The binder covered a surface made mostly of loops, with a few helical residues alongside, where exposed aromatic rings lay among polar and charged side chains. That surface belongs to a SiaC family regulatory phosphoprotein domain-containing protein from Bacteroidota. All structures and binding changes described here were predicted by computation, and none was observed experimentally.

Target: MFILGLVFLKKEKMEKLIVKPSRTNPYICFDPVNKVYEISGNSFPENPQLVFEPIFNWLNSNIQKIEHRIELNLMAIYFNSASNRLLLKLFRFLEEQAQAGKDIEVVWNYMDEEIQNDGILFSRILKLPFRMVPVTSID

Starting design, a 92-residue helical minibinder: FRGVTRRKARRVLERARRIARKHKLRDERFRDAQRFFRMLFRRLPERSLRRLMLLLQDFMRIQAKAMAGERNPEIRRAFRRFARAVRRLLGQ

This is the structural model for those sequences.
């Protein structure tokens, strides 16, 4: 009897991932308590693997525990080609999770045509749902 | 021709894009640099545009070296110098 009660107490605590932005690296926030999932800003690091590795590690550890809808907000200002390749890998992982029953949508926020076109391309080659959102508030 | 305008920079960048495509410069760093400059000229204040135009001239020299058949190690070294100059502009 007591063992079952102890197991249920553990479910309330889930670690969040927060990474501060820099001039070359994006802001990252994966917070399941507040249901915030965001990658924003610039990505042109010397080693893009180091930028994306924490995201993959976090998802591998936590995605199965998430019972709510995930809205992943992307607000890229400038992502170079290497970063976009890793972003595509992330979206393919999320696509696999969505096909396995997770409720996942990408919210693609854009301020210019070049970023809009990146989002259109991703949405066309993936079965993962995308919602395209124009943004003017950074002015 | 003393001032740098966003329209002049756009024309230079569009020409750089057409030249790279016509000469099949497949190194993605050329495409990345062109997109990066378009973002910077769109977002940086007027006082920064002269320094940006000097950096764009440096980029055009790298592209001309690649068109002239310079070896890959020399192009890579030129891109590293360019990357350092960009970081200096951004305030390191």
């Amino acid at each position: 009897m007591f063992i079952l009660g102890l197991v249920f107490l553990k479910k309330e605590k889930m670690e969040k991932l927060i990474v501060k932005p820099s001039r070359t690296n994006p802001y990252i926030c994966f917070d399941p308590v507040n249901k915030v999932y965001e990658i924003s800003g610039n990505s042109f690091p010397e080693n893009p693997q180091l930028v994306f590795e924490p995201i993959f590690n976090w998802l591998n550890s936590n995605i199965q525990k998430i019972e709510h809808r995930i809205e992943l907000n992307l607000m890229a200002i400038y992502f170079n080609s290497a970063s976009n390749r890793l972003l595509l890998k992330l979206f393919r992982f999320l696509e696999e999770q969505a096909q396995a029953g997770k409720d996942i949508e990408v919210v693609w926020n854009y301020m210019d045509e070049e970023i809009q076109n990146d989002g259109i391309l991703f949405s066309r080659i993936l079965k993962l749902p995308f919602r395209m959102v124009p943004v003017t508030s950074i002015d | 021709f003393r001032g740098v305008t966003r329209r002049k920079a756009r024309r230079v960048l569009e020409r750089a894009r057409r030249i790279a495509r016509k000469h099949k410069l497949r190194d993605e760093r050329f495409r990345d640099a062109q997109r990066f400059f378009r973002m910077l000229f769109r977002r940086l204040p007027e006082r920064s545009l002269r320094r940006l135009m000097l950096l764009l001239q440096d980029f055009m020299r790298i592209q001309a070296k690649a068109m002239a058949g310079e070896r890959n190690p020399e192009i890579r070294r030129a891109f590293r110098r360019f990357a350092r100059a960009v970081r200096r502009l951004l305030g390191q």

The binder's second helix supplied most of the initial contacts, with help from the fourth. Each step was compared with the running best, at first the starting design. Swaps always refer to binder residues.

The opening step was Asp32→Leu/Arg35→Val/Leu90→Glu. Asp32 had hydrogen-bonded to the target's Tyr78 and Ser81, Arg35 had paired with its Glu114 and Asp118, and Leu90 had met its Arg23 and Phe44. The variant was predicted to bind far worse and could not be placed reliably. Stripping out polar pairings while putting a charge beside an aromatic ring offered several possible causes.

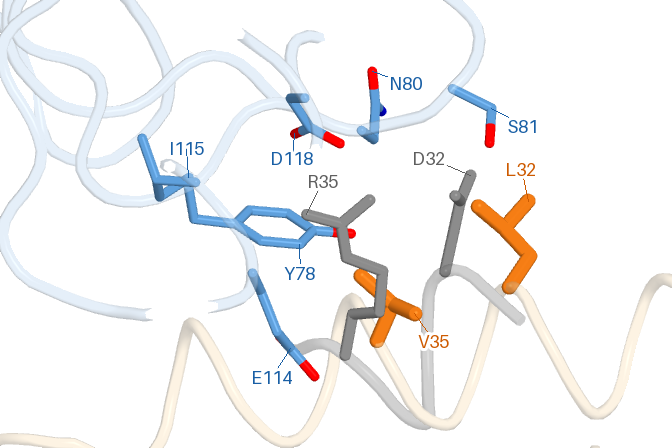
Asp32→Leu/Arg35→Val near target Tyr78, Ser81, Glu114 and Asp118, with old side chains gray, new ones orange and target residues blue. Each close-up shows one of several predicted models, with close polar atoms joined by dashes; only those that persist from model to model count as bonds in the text.

Phe36→Trp/Arg87→Leu/Leu90→Pro altered Leu90 again, along with a ring resting on the target's Phe44 and Tyr78 and a salt bridge to its Glu46. Predicted binding was far worse, with no dependable docking. Extra bulk, a lost charge or a proline in the fourth helix could each have contributed.

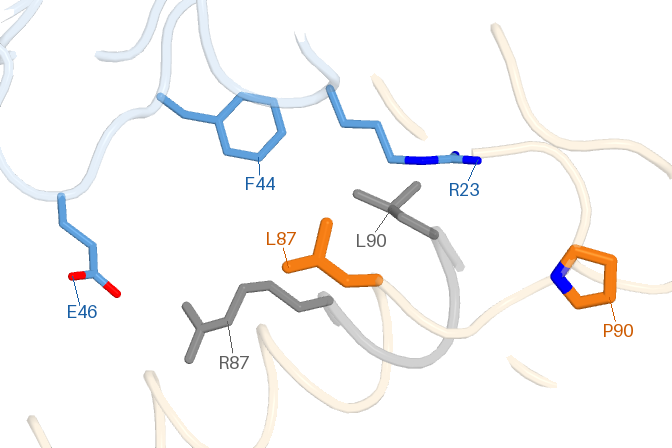
Arg87→Leu/Leu90→Pro with target Arg23, Phe44 and Glu46.

Glu46→Arg reversed a charge on the binder's second helix, at a position with no steady target contact. This design was predicted to bind far better and became the running best. The new arginine made no steady contact either, but the pose shifted. Binder Arg42 took over a salt bridge to target Glu114 from Arg35, Leu54 and Leu55 settled against target Arg23, and Leu90 let go. Longer-range attraction to the target's acidic residues may have helped.

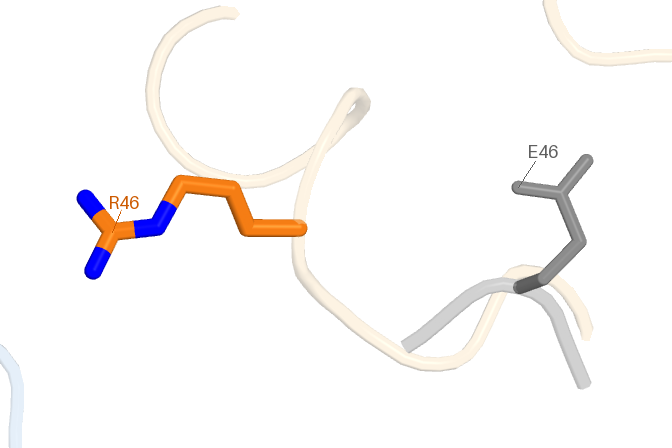
Glu46→Arg on the binder, with no target residue close enough to draw.

Phe36→Trp then came alone, enlarging the ring that lay against target Phe44 and Tyr78. It was predicted to bind far worse, and its position on the target was uncertain. The space between those aromatics probably suited a phenyl ring but not the larger indole.

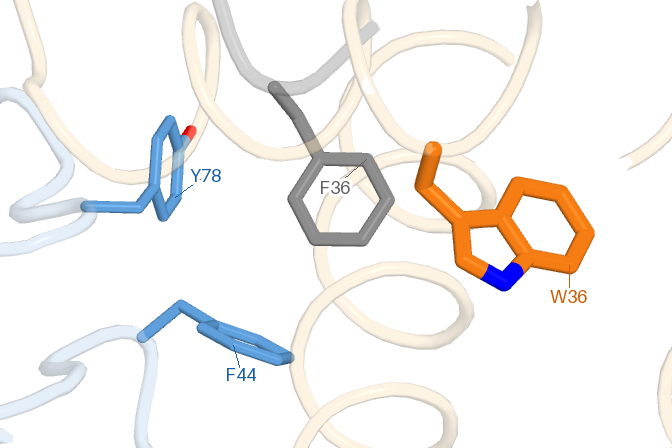
Phe36→Trp beside target Phe44 and Tyr78.

In Arg43→Phe/Arg47→Lys/Lys65→Arg, the two original arginines had only grazed the target, around Ile77 and Asp139, whereas Lys65 had formed a salt bridge with target Glu46. The result was far worse predicted binding and no trustworthy pose. Two swaps preserved charge, but shape changed at all three sites, so the cause stayed open.

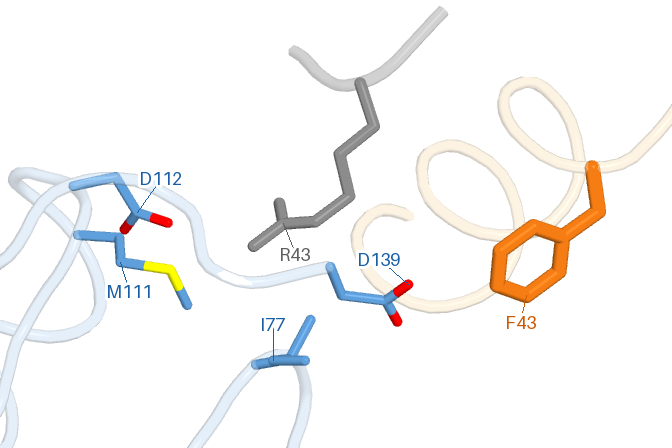
Arg43→Phe near target Ile77, Met111, Asp112 and Asp139.

Arg15→Ile/Arg43→Gln/Arg51→Tyr replaced that same peripheral Arg43 and two arginines without steady partners. The variant was predicted to bind about as well as the running best and was not kept. Ile15 made no steady contact, Gln43 brushed target Ile77, and Tyr51 leaned on target Arg23. These charges seemed dispensable, unless the new contact offset their loss.

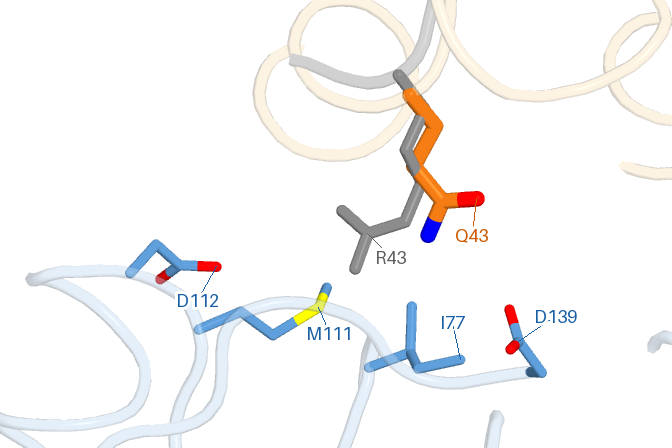
Arg43→Gln near target Ile77, Met111, Asp112 and Asp139.

Next came Arg38→Lys/Arg46→Glu/Arg50→Gly. Of the old residues, only Arg38 had held a steady partner, target Glu114. Binding was predicted to be far worse. Lys38 kept the salt bridge, but the pose shifted, Glu114 traded binder Arg42 for Arg35, and Leu54 left target Arg23. Undoing the earlier gain at binder position 46 was the likeliest cause, though glycine might also have loosened the third helix.

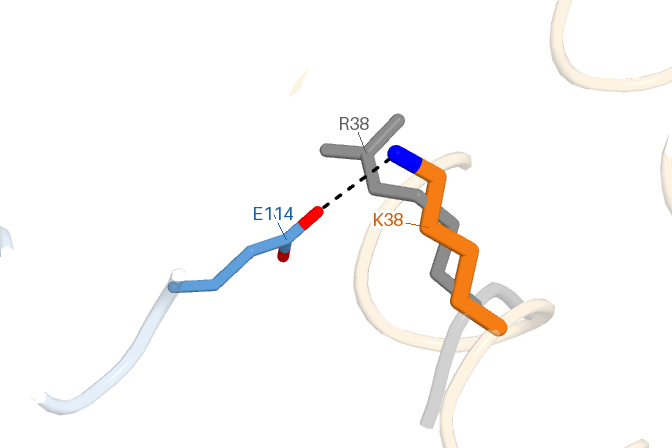
Arg38→Lys beside target Glu114.

Gln34→Tyr changed a second-helix residue that had no steady contact. The design was predicted to bind far worse. Tyr34 found no partner, and the binder shifted, regaining fourth-helix contacts while Arg42 lost its bridge to target Glu114 and Leu54 lost target Arg23. The contacts did not explain why it moved.

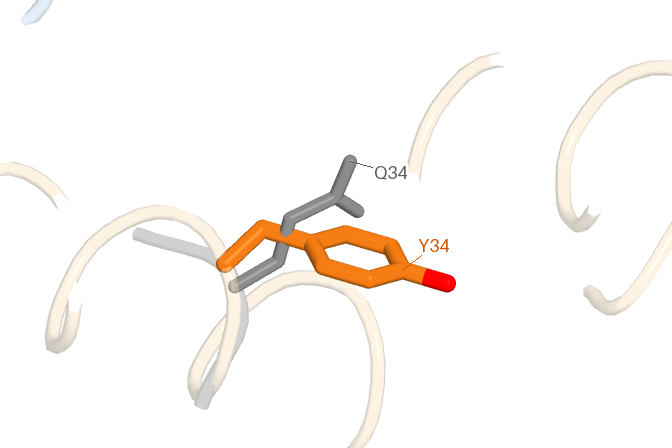
Gln34→Tyr, with no target residue near enough to be shown.

Glu28→Gln/Phe36→Leu/Arg42→Trp involved a salt bridge to target Arg85, the aromatic contact with Phe44 and Tyr78, and bridges to Asp112 and Glu114. With far worse predicted binding, the variant had no reliable placement. Neutralizing both charges and shrinking the ring plausibly weakened contacts all along the helix.

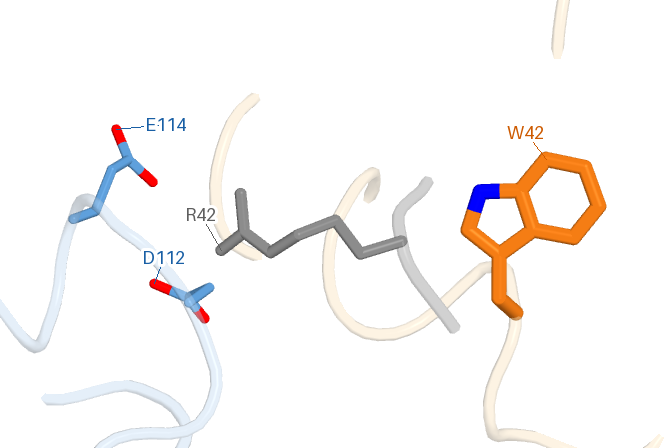
Arg42→Trp with target Asp112 and Glu114.

Gln34→Tyr/Arg51→Tyr/Ala66→Lys changed three residues that lacked steady target contacts. The combination was predicted to bind better and became the running best. Tyr51 lay against target Arg23, while Tyr34 and Lys66 lightly touched target Glu114 and Asn80, respectively, and binder Ile62 lost its contact with target Thr24. A tyrosine ring suits an arginine's flat, charged end, but Tyr51 had already appeared in a neutral step and Tyr34 alone had been harmful. The gain could be credited only to the set.

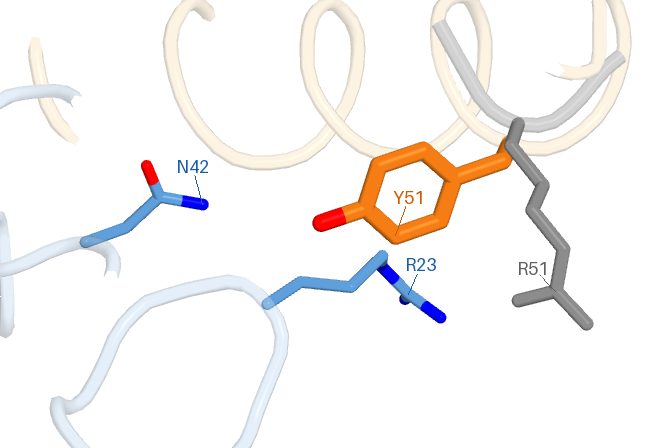
Arg51→Tyr near target Arg23 and Asn42.

Arg31→Glu reversed the charge of a residue hydrogen-bonded to target Ser81. Far worse binding was predicted, with no credible pose. Glutamate could not donate that bond, and it probably crowded negative charge beside the binder's own Glu28 and Asp32.

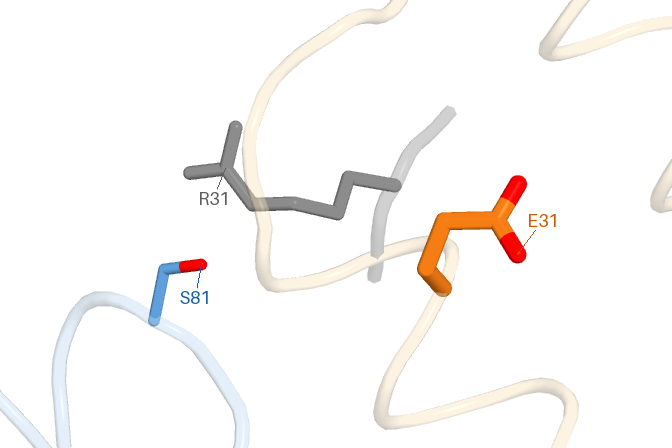
Arg31→Glu beside target Ser81.

Asp32→Asn/Arg42→Lys/Lys65→Arg made conservative swaps at residues engaging target Tyr78, Asn80 and Ser81, the acidic Asp112 and Glu114, and Glu46. The variant was predicted to bind far worse. It docked differently, with Asn32 against target Met111 and Val135, Lys42 paired with target Asp139, and Arg65 unpartnered. The original pose apparently depended on the precise chemistry of at least one replaced side chain.

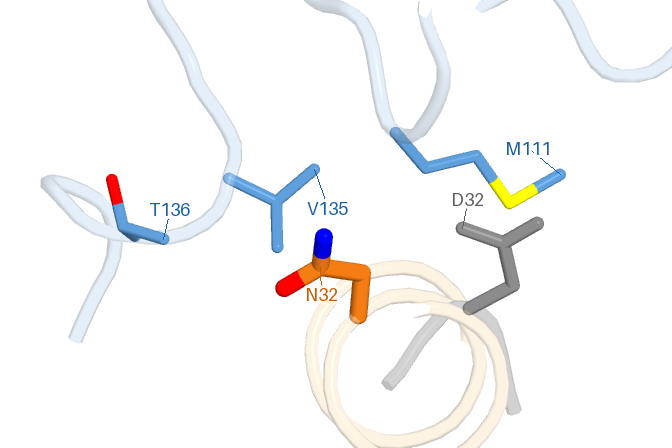
Asp32→Asn with target Met111, Val135 and Thr136.

Arg38→Ala/Arg43→Ala/Lys65→Pro replaced the partners of target Glu114, Ile77 and Glu46, in that order. Predicted binding became far worse and the docking uncertain. Beyond the lost side chains, proline may have disrupted the third helix.

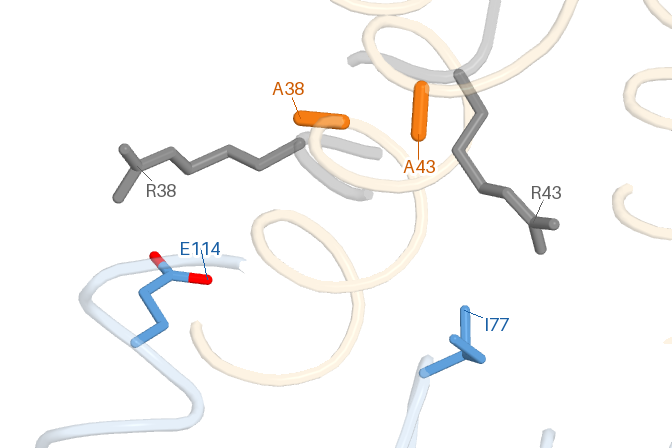
Arg38→Ala/Arg43→Ala near target Ile77 and Glu114.

Before Glu28→Met/Arg35→Asn/Leu55→Ile, Glu28 had paired with target Arg85, Arg35 with target Asp118, and Leu55 had nestled against target Arg23 and Phe44. This variant was predicted to bind far worse, and no pose could be trusted. Losing the charge pairs seemed a likely reason, although isoleucine's branching might also have fitted poorly.

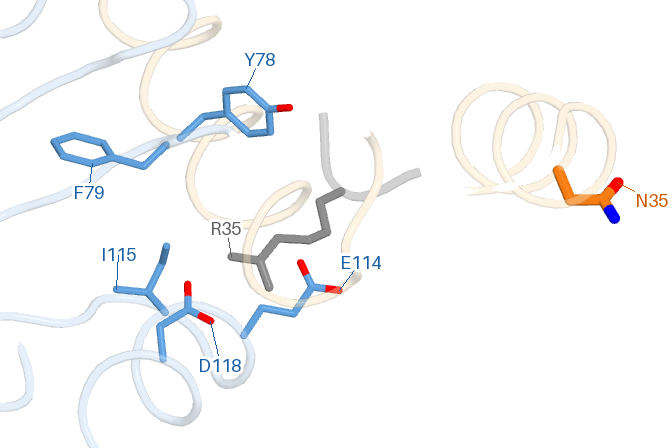
Arg35→Asn among target Tyr78, Phe79, Glu114, Ile115 and Asp118.

Ala33→Gly/Asp58→Arg/Phe59→Trp changed a slight contact with target Tyr78, a salt bridge to target Arg23, and another ring against target Phe44 and Tyr78. The prediction was for far worse binding, without a dependable pose. Arg58 would have faced a like charge, and tryptophan may have overfilled the aromatic patch.

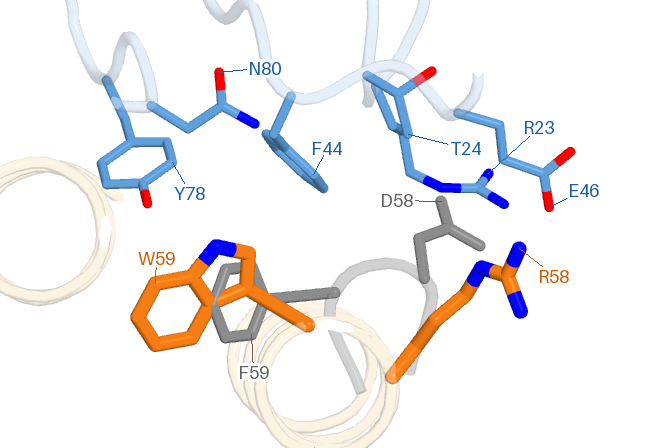
Asp58→Arg/Phe59→Trp near target Arg23, Thr24, Phe44 and Tyr78.

Arg38→Met removed the charge from a side chain paired with target Glu114. Predicted binding was essentially unchanged, and the running best stayed as it was. Met38 made no steady contact, so the bridge appeared expendable, perhaps because binder Arg42 also served Glu114.

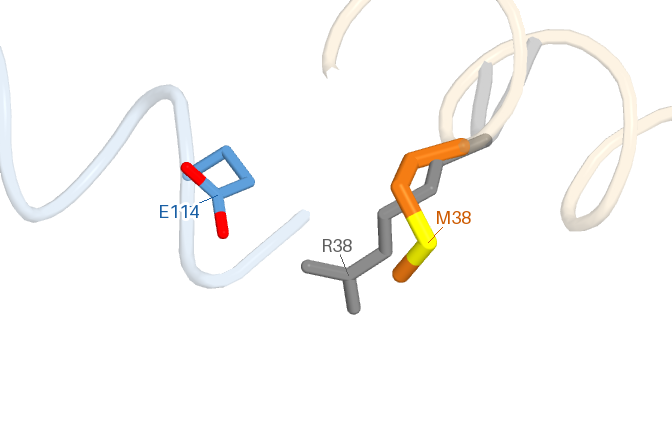
Arg38→Met beside target Glu114.

Arg38→Met/Leu54→Tyr/Asp58→Arg combined that swap with changes to two partners of target Arg23. The design was predicted to bind far worse. None of the new residues held a steady contact, and in the shifted pose binder Tyr51 left Arg23 and Arg42 lost its bridge to target Asp112. Since Met38 alone had been tolerated, the damage probably arose around Arg23, through charge repulsion, added bulk or both.

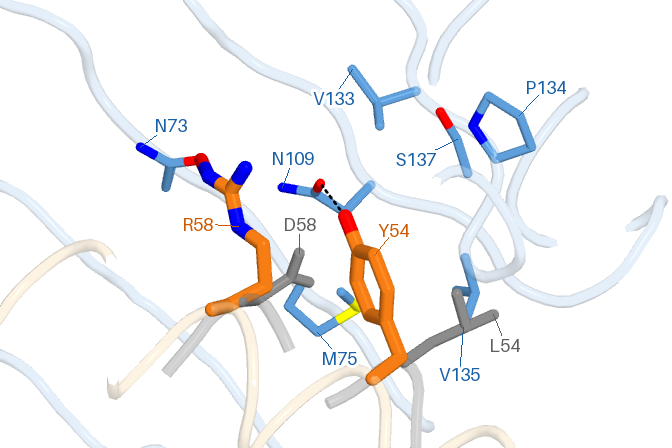
Leu54→Tyr/Asp58→Arg with target residues including Asn73, Met75, Asn109 and Val135.

The best design overall carried Gln34→Tyr/Glu46→Arg/Arg51→Tyr/Ala66→Lys. It was predicted to bind far better than the start, through a confidently modelled interface built from the second and third helices.

Final design: FRGVTRRKARRVLERARRIARKHKLRDERFRDAYRFFRMLFRRLPRRSLRYLMLLLQDFMRIQAKKMAGERNPEIRRAFRRFARAVRRLLGQ

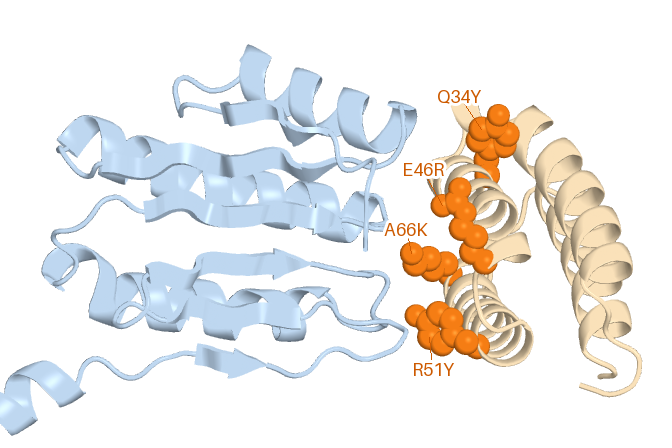
The final complex, with the target pale blue, the binder pale orange and side chains that differ from the start as orange spheres.

Taken together, the predictions favored covering the target's Phe44 and Tyr78 with binder Phe36 and Phe59, flanked by the nonpolar Met39, Leu55 and Ile62. Around target Ser81 they favored hydrogen bonding from Arg31 and Asp32. Charges were matched across the surface, with binder Glu28 facing target Arg85, Arg35 facing Asp118, Arg42 facing Asp112 and Glu114, and Arg61 and Lys65 facing Glu46. Target Arg23 was served by the acidic Asp58, with Tyr51, Leu54 and Leu55 alongside. Most of these preferences rested on modelled contacts and combined swaps, so individual contributions remained uncertain.

The clearest single-swap lessons from the predictions were to prefer arginine over glutamate at binder positions 31 and 46, and to avoid tryptophan at 36 or an unaccompanied tyrosine at 34. More tentatively, they argued against a positive charge at 58 and prolines within helices, while leaving some freedom at binder positions 38 and 43.